Reading a nanobody interface on a bacterial histidine phosphatase

The surface this nanobody covers is mostly loops, with a few helical patches, and it mixes exposed tryptophans and leucines with charged side chains. It belongs to a bacterial histidine phosphatase family protein. All structures and binding effects here are calculated, with none measured in the lab.

Target sequence: MARVYLVRHGEPALTGVMLGQADVPLSAAGRAQSAALQLPDAPVYSSPLRRALETARIGGASSQPAIEAGFTEITYGEWDGLPWATIEARWPAIARAKLADWFGVTPPGGERWDCFRERVLAALERVSKPAVIVAHQAVNAVIAGGDSLSFIQSYCEVIEIEL

Starting nanobody: QVQLQESGGGLVQPGGSLRLSCSASGSNFIVLIMGWYRQALGKQRELVANINRDGSAKYIDSVKGRFTISRDNAKNMVYLQMNSLKPEDTAVYFCNAAPPFLSIRDEDGAYWGQGTQVTVSS

Here is the predicted structure of the unmutated complex.
């Protein structure tokens, strides 16, 4: 069966922002969440970003996660690491447009959603199944399928998907 | 900029009911993840419930089965129906909205209302 277990990284050290590819480590709470994980017995693949890799390493008792670059979170470009209020103040027209058409509007220097989706699905094809995938909200939304805006995953939540 | 206004708080006896309302203006409501948080005197603000654009909702354990969050996307409204109220539910209740994919803790939000007081006492 083509079963995957989607894991969102633990709480990052910086919250209240559009993280994207800002390479922020886990908070103390995020480390505690990761330590409480009971990962399924399957090969573990991780995003290369610190918060995901730390989650995989802390949460996996003896496993060595394989790094899959295609599971890197979407970059919002110049918005990476910024609070929404800052984004609205600096790019009011683009921020308004994105709220009206979230996936159709790409922030300055950001990754187009369709290109992001394509690379995530390509990475999913490369990994052996069954698999544990330790990654990010947007990555896991793509893999889960359906309406990506309706996808919600808590830090360190494990969601089982049949592909 | 999204602006949120709560209403419907008040004083109620244990076992009673209240319905909180939150109106949202200034942005495309349907994209936002909406929620209710509460802050009791001397305590940190905590999540009560949130609701996605498709109506799927999550609740903290202490309110499951008693509280119902709902949204009316046509009217830009979010509601919290609170039944079987207990003194422990006494708090200021805040409406919250966030754009999707914002990196937030349960206590963080992008847009906050001013809050509405709910007091449950005999």
């Amino acid at each position: 069966m083509a079963r995957v277990y989607l894991v969102r990284h633990g709480e990052p050290a910086l919250t209240g922002v559009m993280l994207g590819q800002a390479d922020v480590p886990l908070s103390a709470a995020g480390r505690a969440q990761s330590a409480a994980l009971q990962l399924p017995d399957a090969p573990v693949y991780s995003s290369p970003l610190r918060r995901a890799l730390e989650t995989a390493r802390i949460g996996g008792a003896s496993s060595q996660p394989a790094i899959e670059a295609g599971f890197t979170e979407i970059t919002y470009g110049e918005w990476d690491g910024l609070p929404w209020a800052t984004i609205e103040a600096r790019w009011p027209a683009i921020a308004r447009a994105k709220l009206a058409d979230w996936f159709g509007v790409t922030p300055p220097g950001g990754e187009r959603w369709d290109c992001f989706r394509e690379r995530v699905l390509a990475a999913l094809e490369r990994v052996s199944k069954p698999a544990v995938i330790v990654a990010h909200q947007a990555v896991n939304a793509v893999i889960a399928g359906g309406d990506s805006l309706s996808f919600i995953q808590s830090y360190c939540e494990v969601i089982e998907i049949e592909l | 900029q999204v602006q949120l206004q709560e209403s419907g708080g008040g004083l109620v006896q244990p076992g009673g009911s209240l319905r909180l309302s939150c109106s949202a203006s200034g942005s495309n409501f349907i994209v936002l993840i909406m929620g209710w948080y509460r802050q009791a005197l001397g305590k940190q603000r905590e999540l009560v419930a949130n609701i996605n654009r498709d109506g799927s909702a999550k609740y903290i354990d202490s309110v499951k089965g008693r509280f119902t969050i709902s949204r009316d996307n046509a009217k830009n409204m979010v509601y919290l129906q609170m039944n079987s109220l207990k003194p422990e539910d006494t708090a200021v209740y805040f409406c919250n909205a966030a754009p999707p994919f914002l990196s937030i803790r349960d206590e963080d939000g992008a847009y906050w209302g001013q809050g509405t007081q709910v007091t449950v006492s005999s």

Numbering runs sequentially along each chain, not by an antibody scheme. Mutations are always in the nanobody, and the residues they contact are the target's. Each variant is built on and compared with the current lead, initially the starting nanobody.

Problem: What do Asn52Phe, Asp54Ser and Pro99Thr do? In CDR2, Asn52 hydrogen-bonds to the target's Ser150 backbone and Asp54 touches Ser150. In CDR3, Pro99 rests against Trp84 and Trp102.

Solution: They are predicted to weaken binding severely. No reliable binding arrangement emerges, so contacts cannot identify the cause.

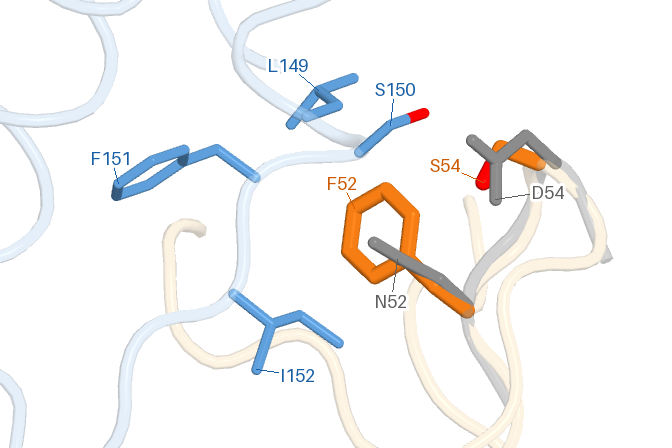
Asn52Phe and Asp54Ser near target Ser150 and Ile152, with the variant overlaid on the earlier pose (old side chains gray, new orange, target blue). In every panel, a dashed line is a polar contact in that particular model; the discussion ignores those that don't recur across predictions.

Problem: How about Asp54Arg, Ser103Ala and Asp108Ser? Asp54 touches the target's Ser150, Ser103 pairs backbones with Gly16 and Val17, and Asp108 grazes Gly16.

Solution: The set is predicted to be harmless, and the lead stays. Arg54 gains a salt bridge to Asp147 without net benefit. Alanine keeps the backbone bonds, which need no serine hydroxyl.

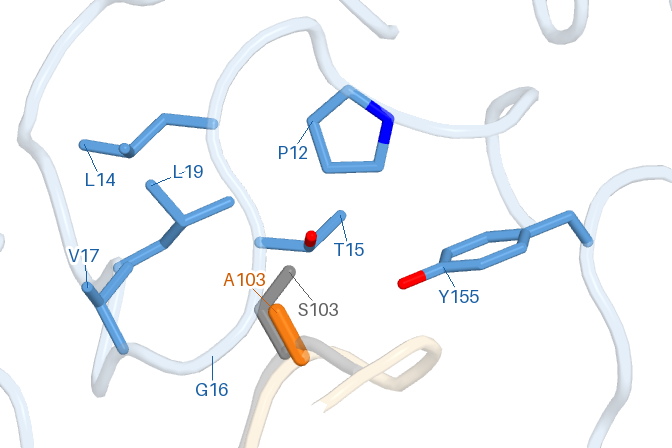
Ser103Ala beside target Gly16, Val17 and Leu19.

Problem: What follows from Pro99Glu and Arg105Tyr? Pro99 lies against the target's tryptophans, while Arg105 forms a salt bridge with Glu11.

Solution: The modelled interface deteriorates drastically, leaving no dependable placement. Putting a charge against aromatic rings and removing a charge pair are both plausible causes.

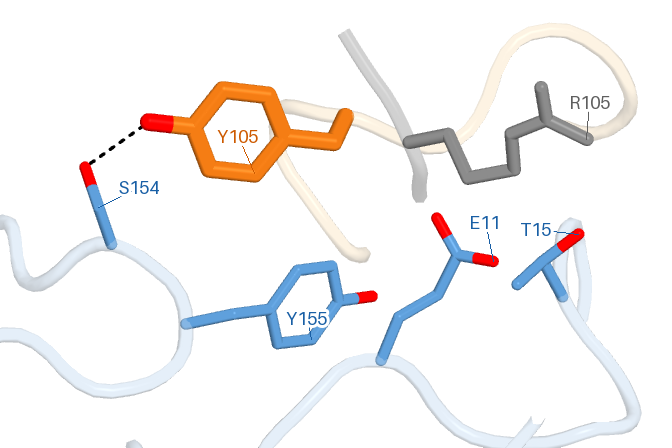
Arg105Tyr near target Glu11 and Thr15.

Problem: What about Leu32Lys, Leu102Tyr and Tyr111His? Leu32, in CDR1, brushes the target's Leu99, Leu102 covers Gly16 through Met18, and Tyr111 hydrogen-bonds to Trp84 and Glu88.

Solution: This variant is predicted to weaken binding. Tyr102 adds hydrogen bonds to the Gly16 and Trp84 backbones, but His111 makes no lasting contact, perhaps because it is too short.

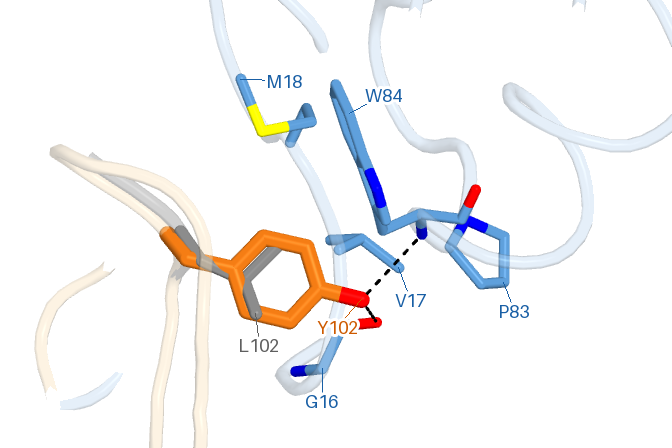
Leu102Tyr beside target Gly16, Met18 and Trp84.

Problem: How do Phe101Ser and Ser103Ile fare? Phe101 nestles among the target's Trp102, Phe103, Gln137 and Ala138, and Ser103 bonds to the Gly16 and Val17 backbones.

Solution: They are predicted to be harmful. Ser101 touches Tyr76 instead, while Ile103 meets Arg8 and Tyr155 and loses the backbone bonds. Neighbouring contacts vanish too, suggesting a displaced CDR3.

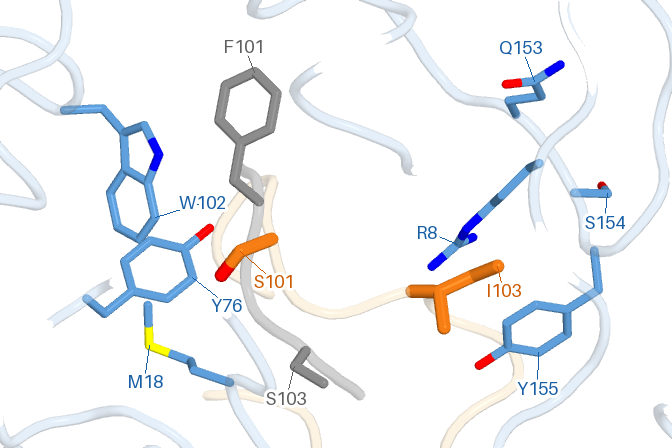
Ser103Ile and Phe101Ser near target Arg8, Tyr76 and Tyr155, with the old binder overlaid on the new pose.

Problem: What happens with Asn28Gly and Arg53Ser? Asn28 hydrogen-bonds to the target's Leu99 backbone, and Arg53 forms a salt bridge with Asp147.

Solution: Predicted binding holds steady, and the lead stays. Both bonds disappear, so they probably contribute little, as is common when water competes for polar groups.

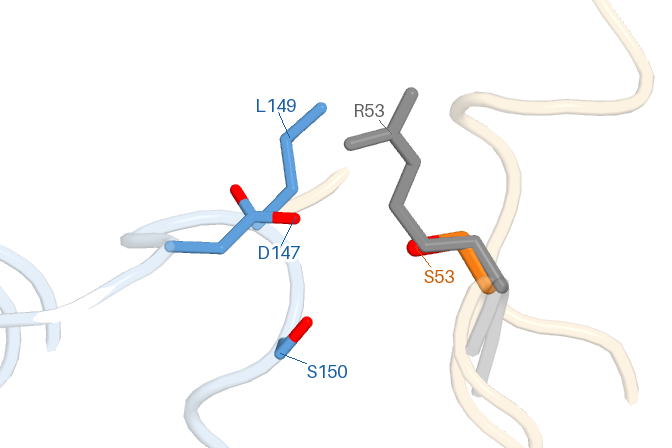
Arg53Ser near target Asp147 and Leu149.

Problem: And Asn52Tyr with Phe101Arg? Asn52 contacts the target's Ser150 and Ile152, while Phe101 sits by Trp102 and Gln137.

Solution: The modelled interface is about as good as before, so neither is adopted. Tyr52 leans on Ile152, and Arg101 touches Gln137 and bonds to the Ser148 backbone. Neither original side chain appears essential.

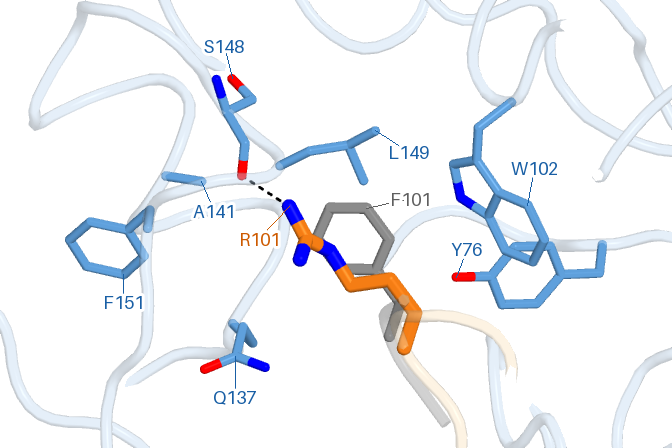
Phe101Arg near target Trp102, Gln137 and Ser148.

Problem: What comes of Pro100Asn, Ser103Asn and Asp108Asn? Pro100 touches the target's Trp102 and Leu149, Ser103 pairs with Gly16 and Val17, and Asp108 skims Gly16.

Solution: The prediction is for far weaker binding, with no trustworthy complex. Losing a rigid, nonpolar proline may contribute, but it is not tested alone.

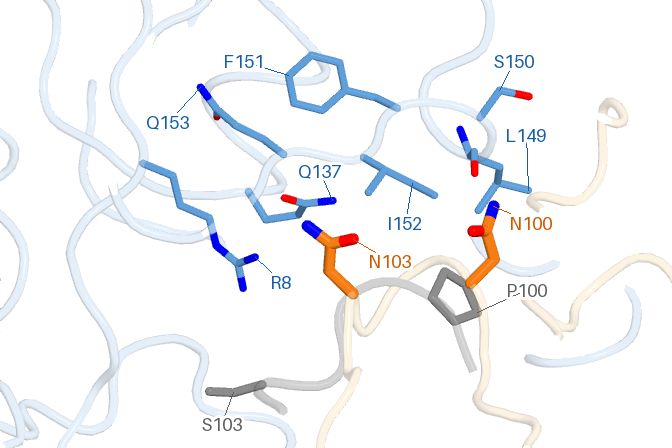
Ser103Asn and Pro100Asn with target Arg8, Gln137 and Leu149, the variant overlaid on the earlier pose.

Problem: Where do Phe101His and Tyr111Met lead? Phe101 contacts the target's Trp102 and Phe103, and Tyr111 bonds to Trp84 and Glu88.

Solution: They are predicted to be very harmful, and the nanobody finds no convincing position. Methionine cannot reproduce tyrosine's hydrogen bonding, which may be part of the reason.

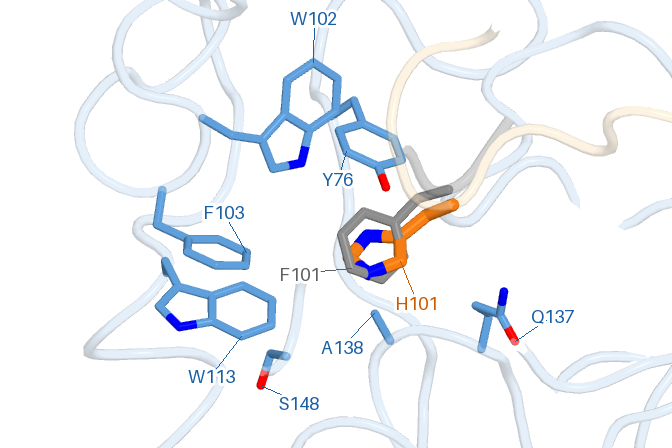
Phe101His near target Trp102, Phe103 and Gln137.

Problem: What is the effect of Lys58Arg, Leu102Ile and Tyr111Phe? Lys58 pairs with the target's Glu157, Leu102 covers Gly16 through Met18, and Tyr111 bonds to Trp84 and Glu88.

Solution: The modelled interface deteriorates. Arg58 keeps its salt bridge and adds hydrogen bonds, and Ile102 keeps leucine's contacts. Phe111 retains only its packing against Trp84, making the missing hydroxyl a likely culprit.

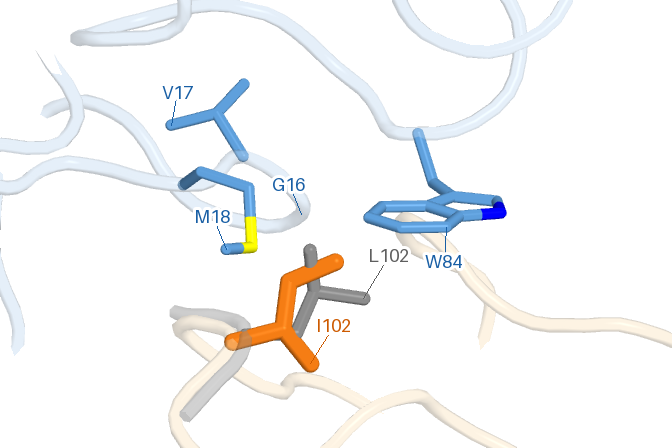
Leu102Ile beside target Gly16, Val17 and Met18.

Problem: What do Asn52Thr and Ala110Gly bring? Asn52 bonds to the target's Ser150 backbone and touches Ile152, while Ala110 has no stable contact.

Solution: They are predicted to strengthen binding greatly, and this variant becomes the current lead. Thr52 still touches Ser150 and Ile152, and the nanobody's Asp54 now hydrogen-bonds to Ser150. Gly110 makes no steady contact but might relax CDR3. These modest changes do not fully explain the gain.

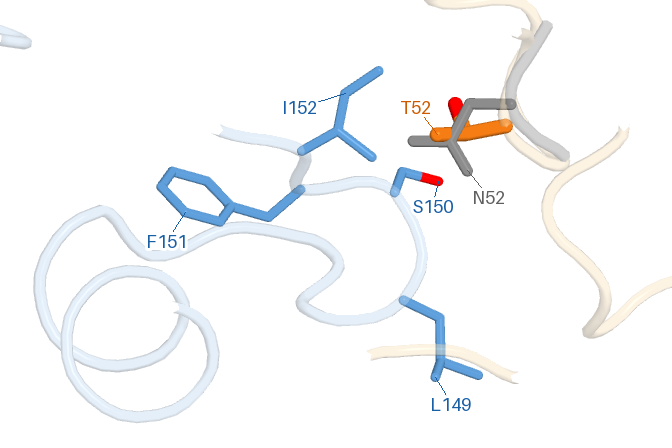
Asn52Thr beside target Ser150 and Ile152.

Problem: How do Leu32Met, Pro100Ala and Asp108Ser compare? Leu32 grazes the target's Leu99, Pro100 touches Trp102 and Leu149, and Asp108 skims Thr15 and Gly16.

Solution: The combination is predicted to be harmful. Met32 settles against Leu99, but Ser108 loses touch and Ala100 gives up Leu149. Proline may better fill this nonpolar spot.

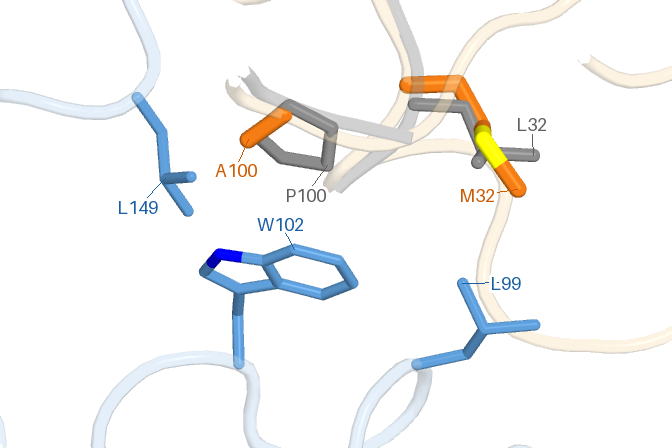
Pro100Ala and Leu32Met near target Leu99, Trp102 and Leu149.

Problem: What about Asn28Gly, Leu32Tyr and Phe101Gly? Asn28 now touches the target's Ala100, Leu32 brushes Leu99, and Phe101 contacts Phe103, Trp113, Gln137 and Ala138.

Solution: The modelled interface improves, and all three enter the current lead. Tyr32 hydrogen-bonds to Trp84 and lies against Leu99, while the glycines touch only lightly. The nanobody's Pro99 gains Met18, although its Arg53 loses the Asp147 salt bridge. Tyrosine's reach and a more pliable CDR3 could both contribute.

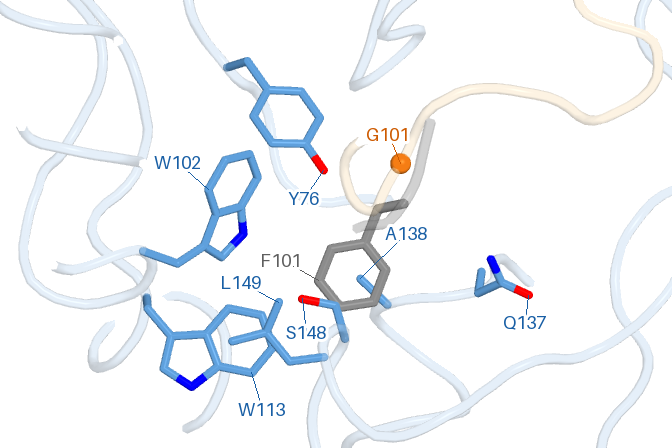
Phe101Gly near target Trp113, Gln137 and Ala138.

Problem: What results from Ser27Leu, Gly28Asn and Ile51Thr? Ser27 and Gly28 skim the target's Leu99, and Ile51 skims Ile152.

Solution: Binding is predicted to weaken sharply. Asn28 regains its bond to the Leu99 backbone, but the nanobody's Tyr32 loses its bond to Trp84. Leu27 and Thr51 make no lasting contact, so they may act through loop shape.

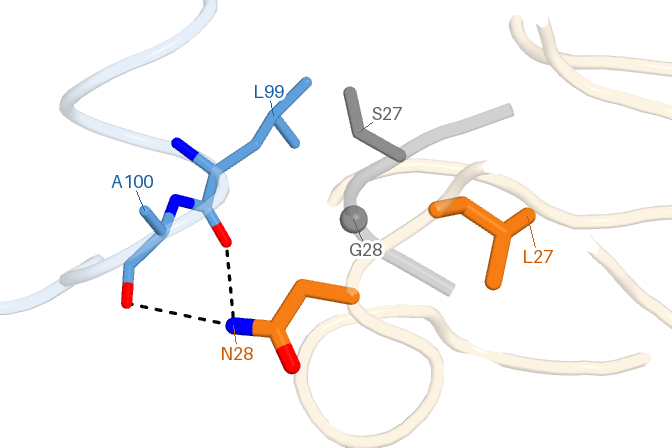
Gly28Asn and Ser27Leu near target Leu99 and Ala100.

Problem: How do Ile33Trp and Pro99Leu turn out? Ile33 lightly touches the target's Ser148, Leu149 and Ile152, and Pro99 rests against Met18 and Trp84.

Solution: The modelled interface deteriorates badly. Trp33 bonds to the Ser148 and Leu149 backbones, and the new leucine touches Trp84 and Trp102. However, the nanobody's Tyr32 loses its bond to Trp84 and its Tyr111 loses that to Glu88, suggesting that added bulk dislodges them.

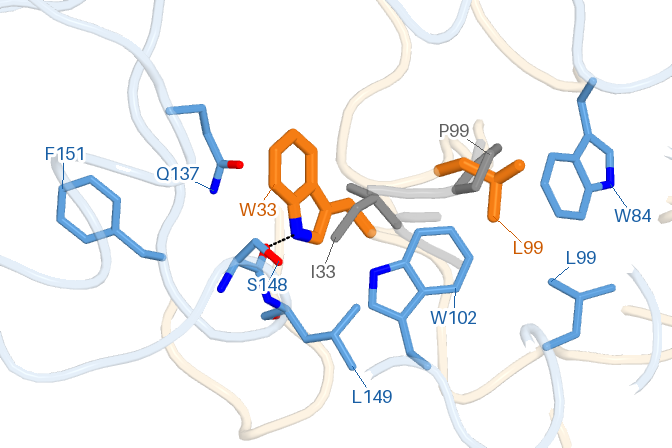
Ile33Trp and Pro99Leu near target Trp84, Trp102 and Leu149.

Problem: What happens with Val31Ile and Pro99Gly? Val31 contacts the target's Leu99, Trp102 and Leu149, while Pro99 meets Met18 and Trp84.

Solution: The pair is predicted to be very harmful. Ile31 keeps valine's partners, but Gly99 loses contact, the nanobody shifts, and its Tyr32 loses the Trp84 bond. Proline probably supplies both packing and loop shape.

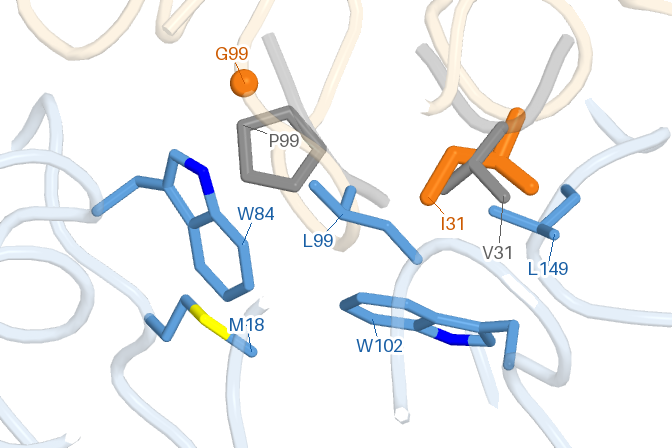
Val31Ile and Pro99Gly near target Met18, Trp84 and Trp102.

Problem: What do Leu102Val, Ser103Asp and Asp106Arg do? Leu102 covers the target's Gly16 through Met18, Ser103 bonds to the Gly16 and Val17 backbones, and Asp106 has no stable contact.

Solution: They are predicted to be helpful and join the current lead. Val102 keeps leucine's contacts, and Arg106 makes no steady ones. Asp103 forms a salt bridge with Arg8 and hydrogen-bonds to Tyr155. Its charge, absent from the other residues tried here, is a plausible source of the gain.

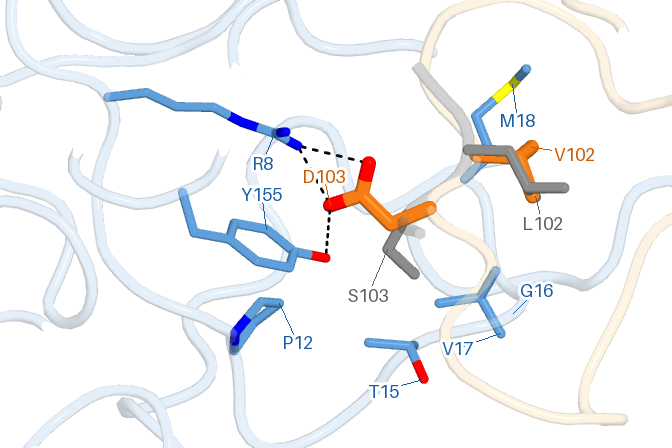
Ser103Asp and Leu102Val near target Arg8, Val17 and Tyr155.

This last variant is the best overall, predicted with a confident interface to bind far better than the start. It carries Asn28Gly, Leu32Tyr, Asn52Thr, Phe101Gly, Leu102Val, Ser103Asp, Asp106Arg and Ala110Gly.

Final nanobody: QVQLQESGGGLVQPGGSLRLSCSASGSGFIVYIMGWYRQALGKQRELVANITRDGSAKYIDSVKGRFTISRDNAKNMVYLQMNSLKPEDTAVYFCNAAPPGVDIRREDGGYWGQGTQVTVSS

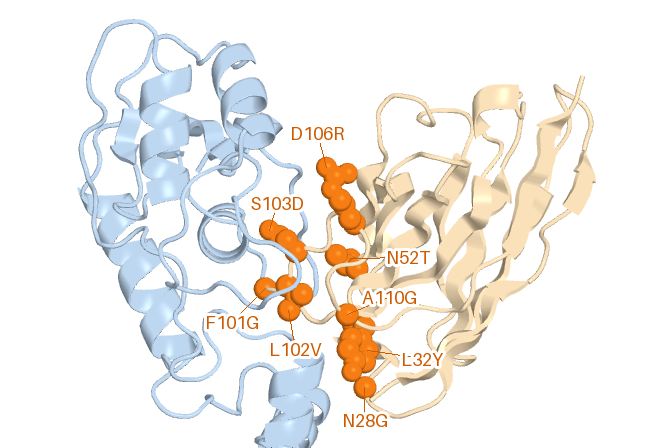
The final complex, target pale blue and nanobody pale orange, with changed side chains as orange spheres.

So what does this target want? No mutation is tested alone, but the predictions favor nonpolar contact with its Trp84, Leu99, Trp102 and Leu149, supplied by the nanobody's Val31, Pro99 and Pro100. They favor tyrosines at nanobody positions 32 and 111, hydrogen-bonding to the target's Trp84 and Glu88, and threonine at 52 against Ser150 and Ile152.

Along the target's Gly16 to Leu19 loop, the preferred partners are glycine at 101 and a modest aliphatic side chain at 102. Complementary charges complete the interface, with the nanobody's Asp103, Arg105 and Lys58 facing the target's Arg8, Glu11 and Glu157.

The predictions argue against replacing either proline or Tyr111, since every such variant fares worse. They also discourage adding contacts at the expense of the tyrosines' hydrogen bonds, and give little reason to chase a salt bridge to the target's Asp147.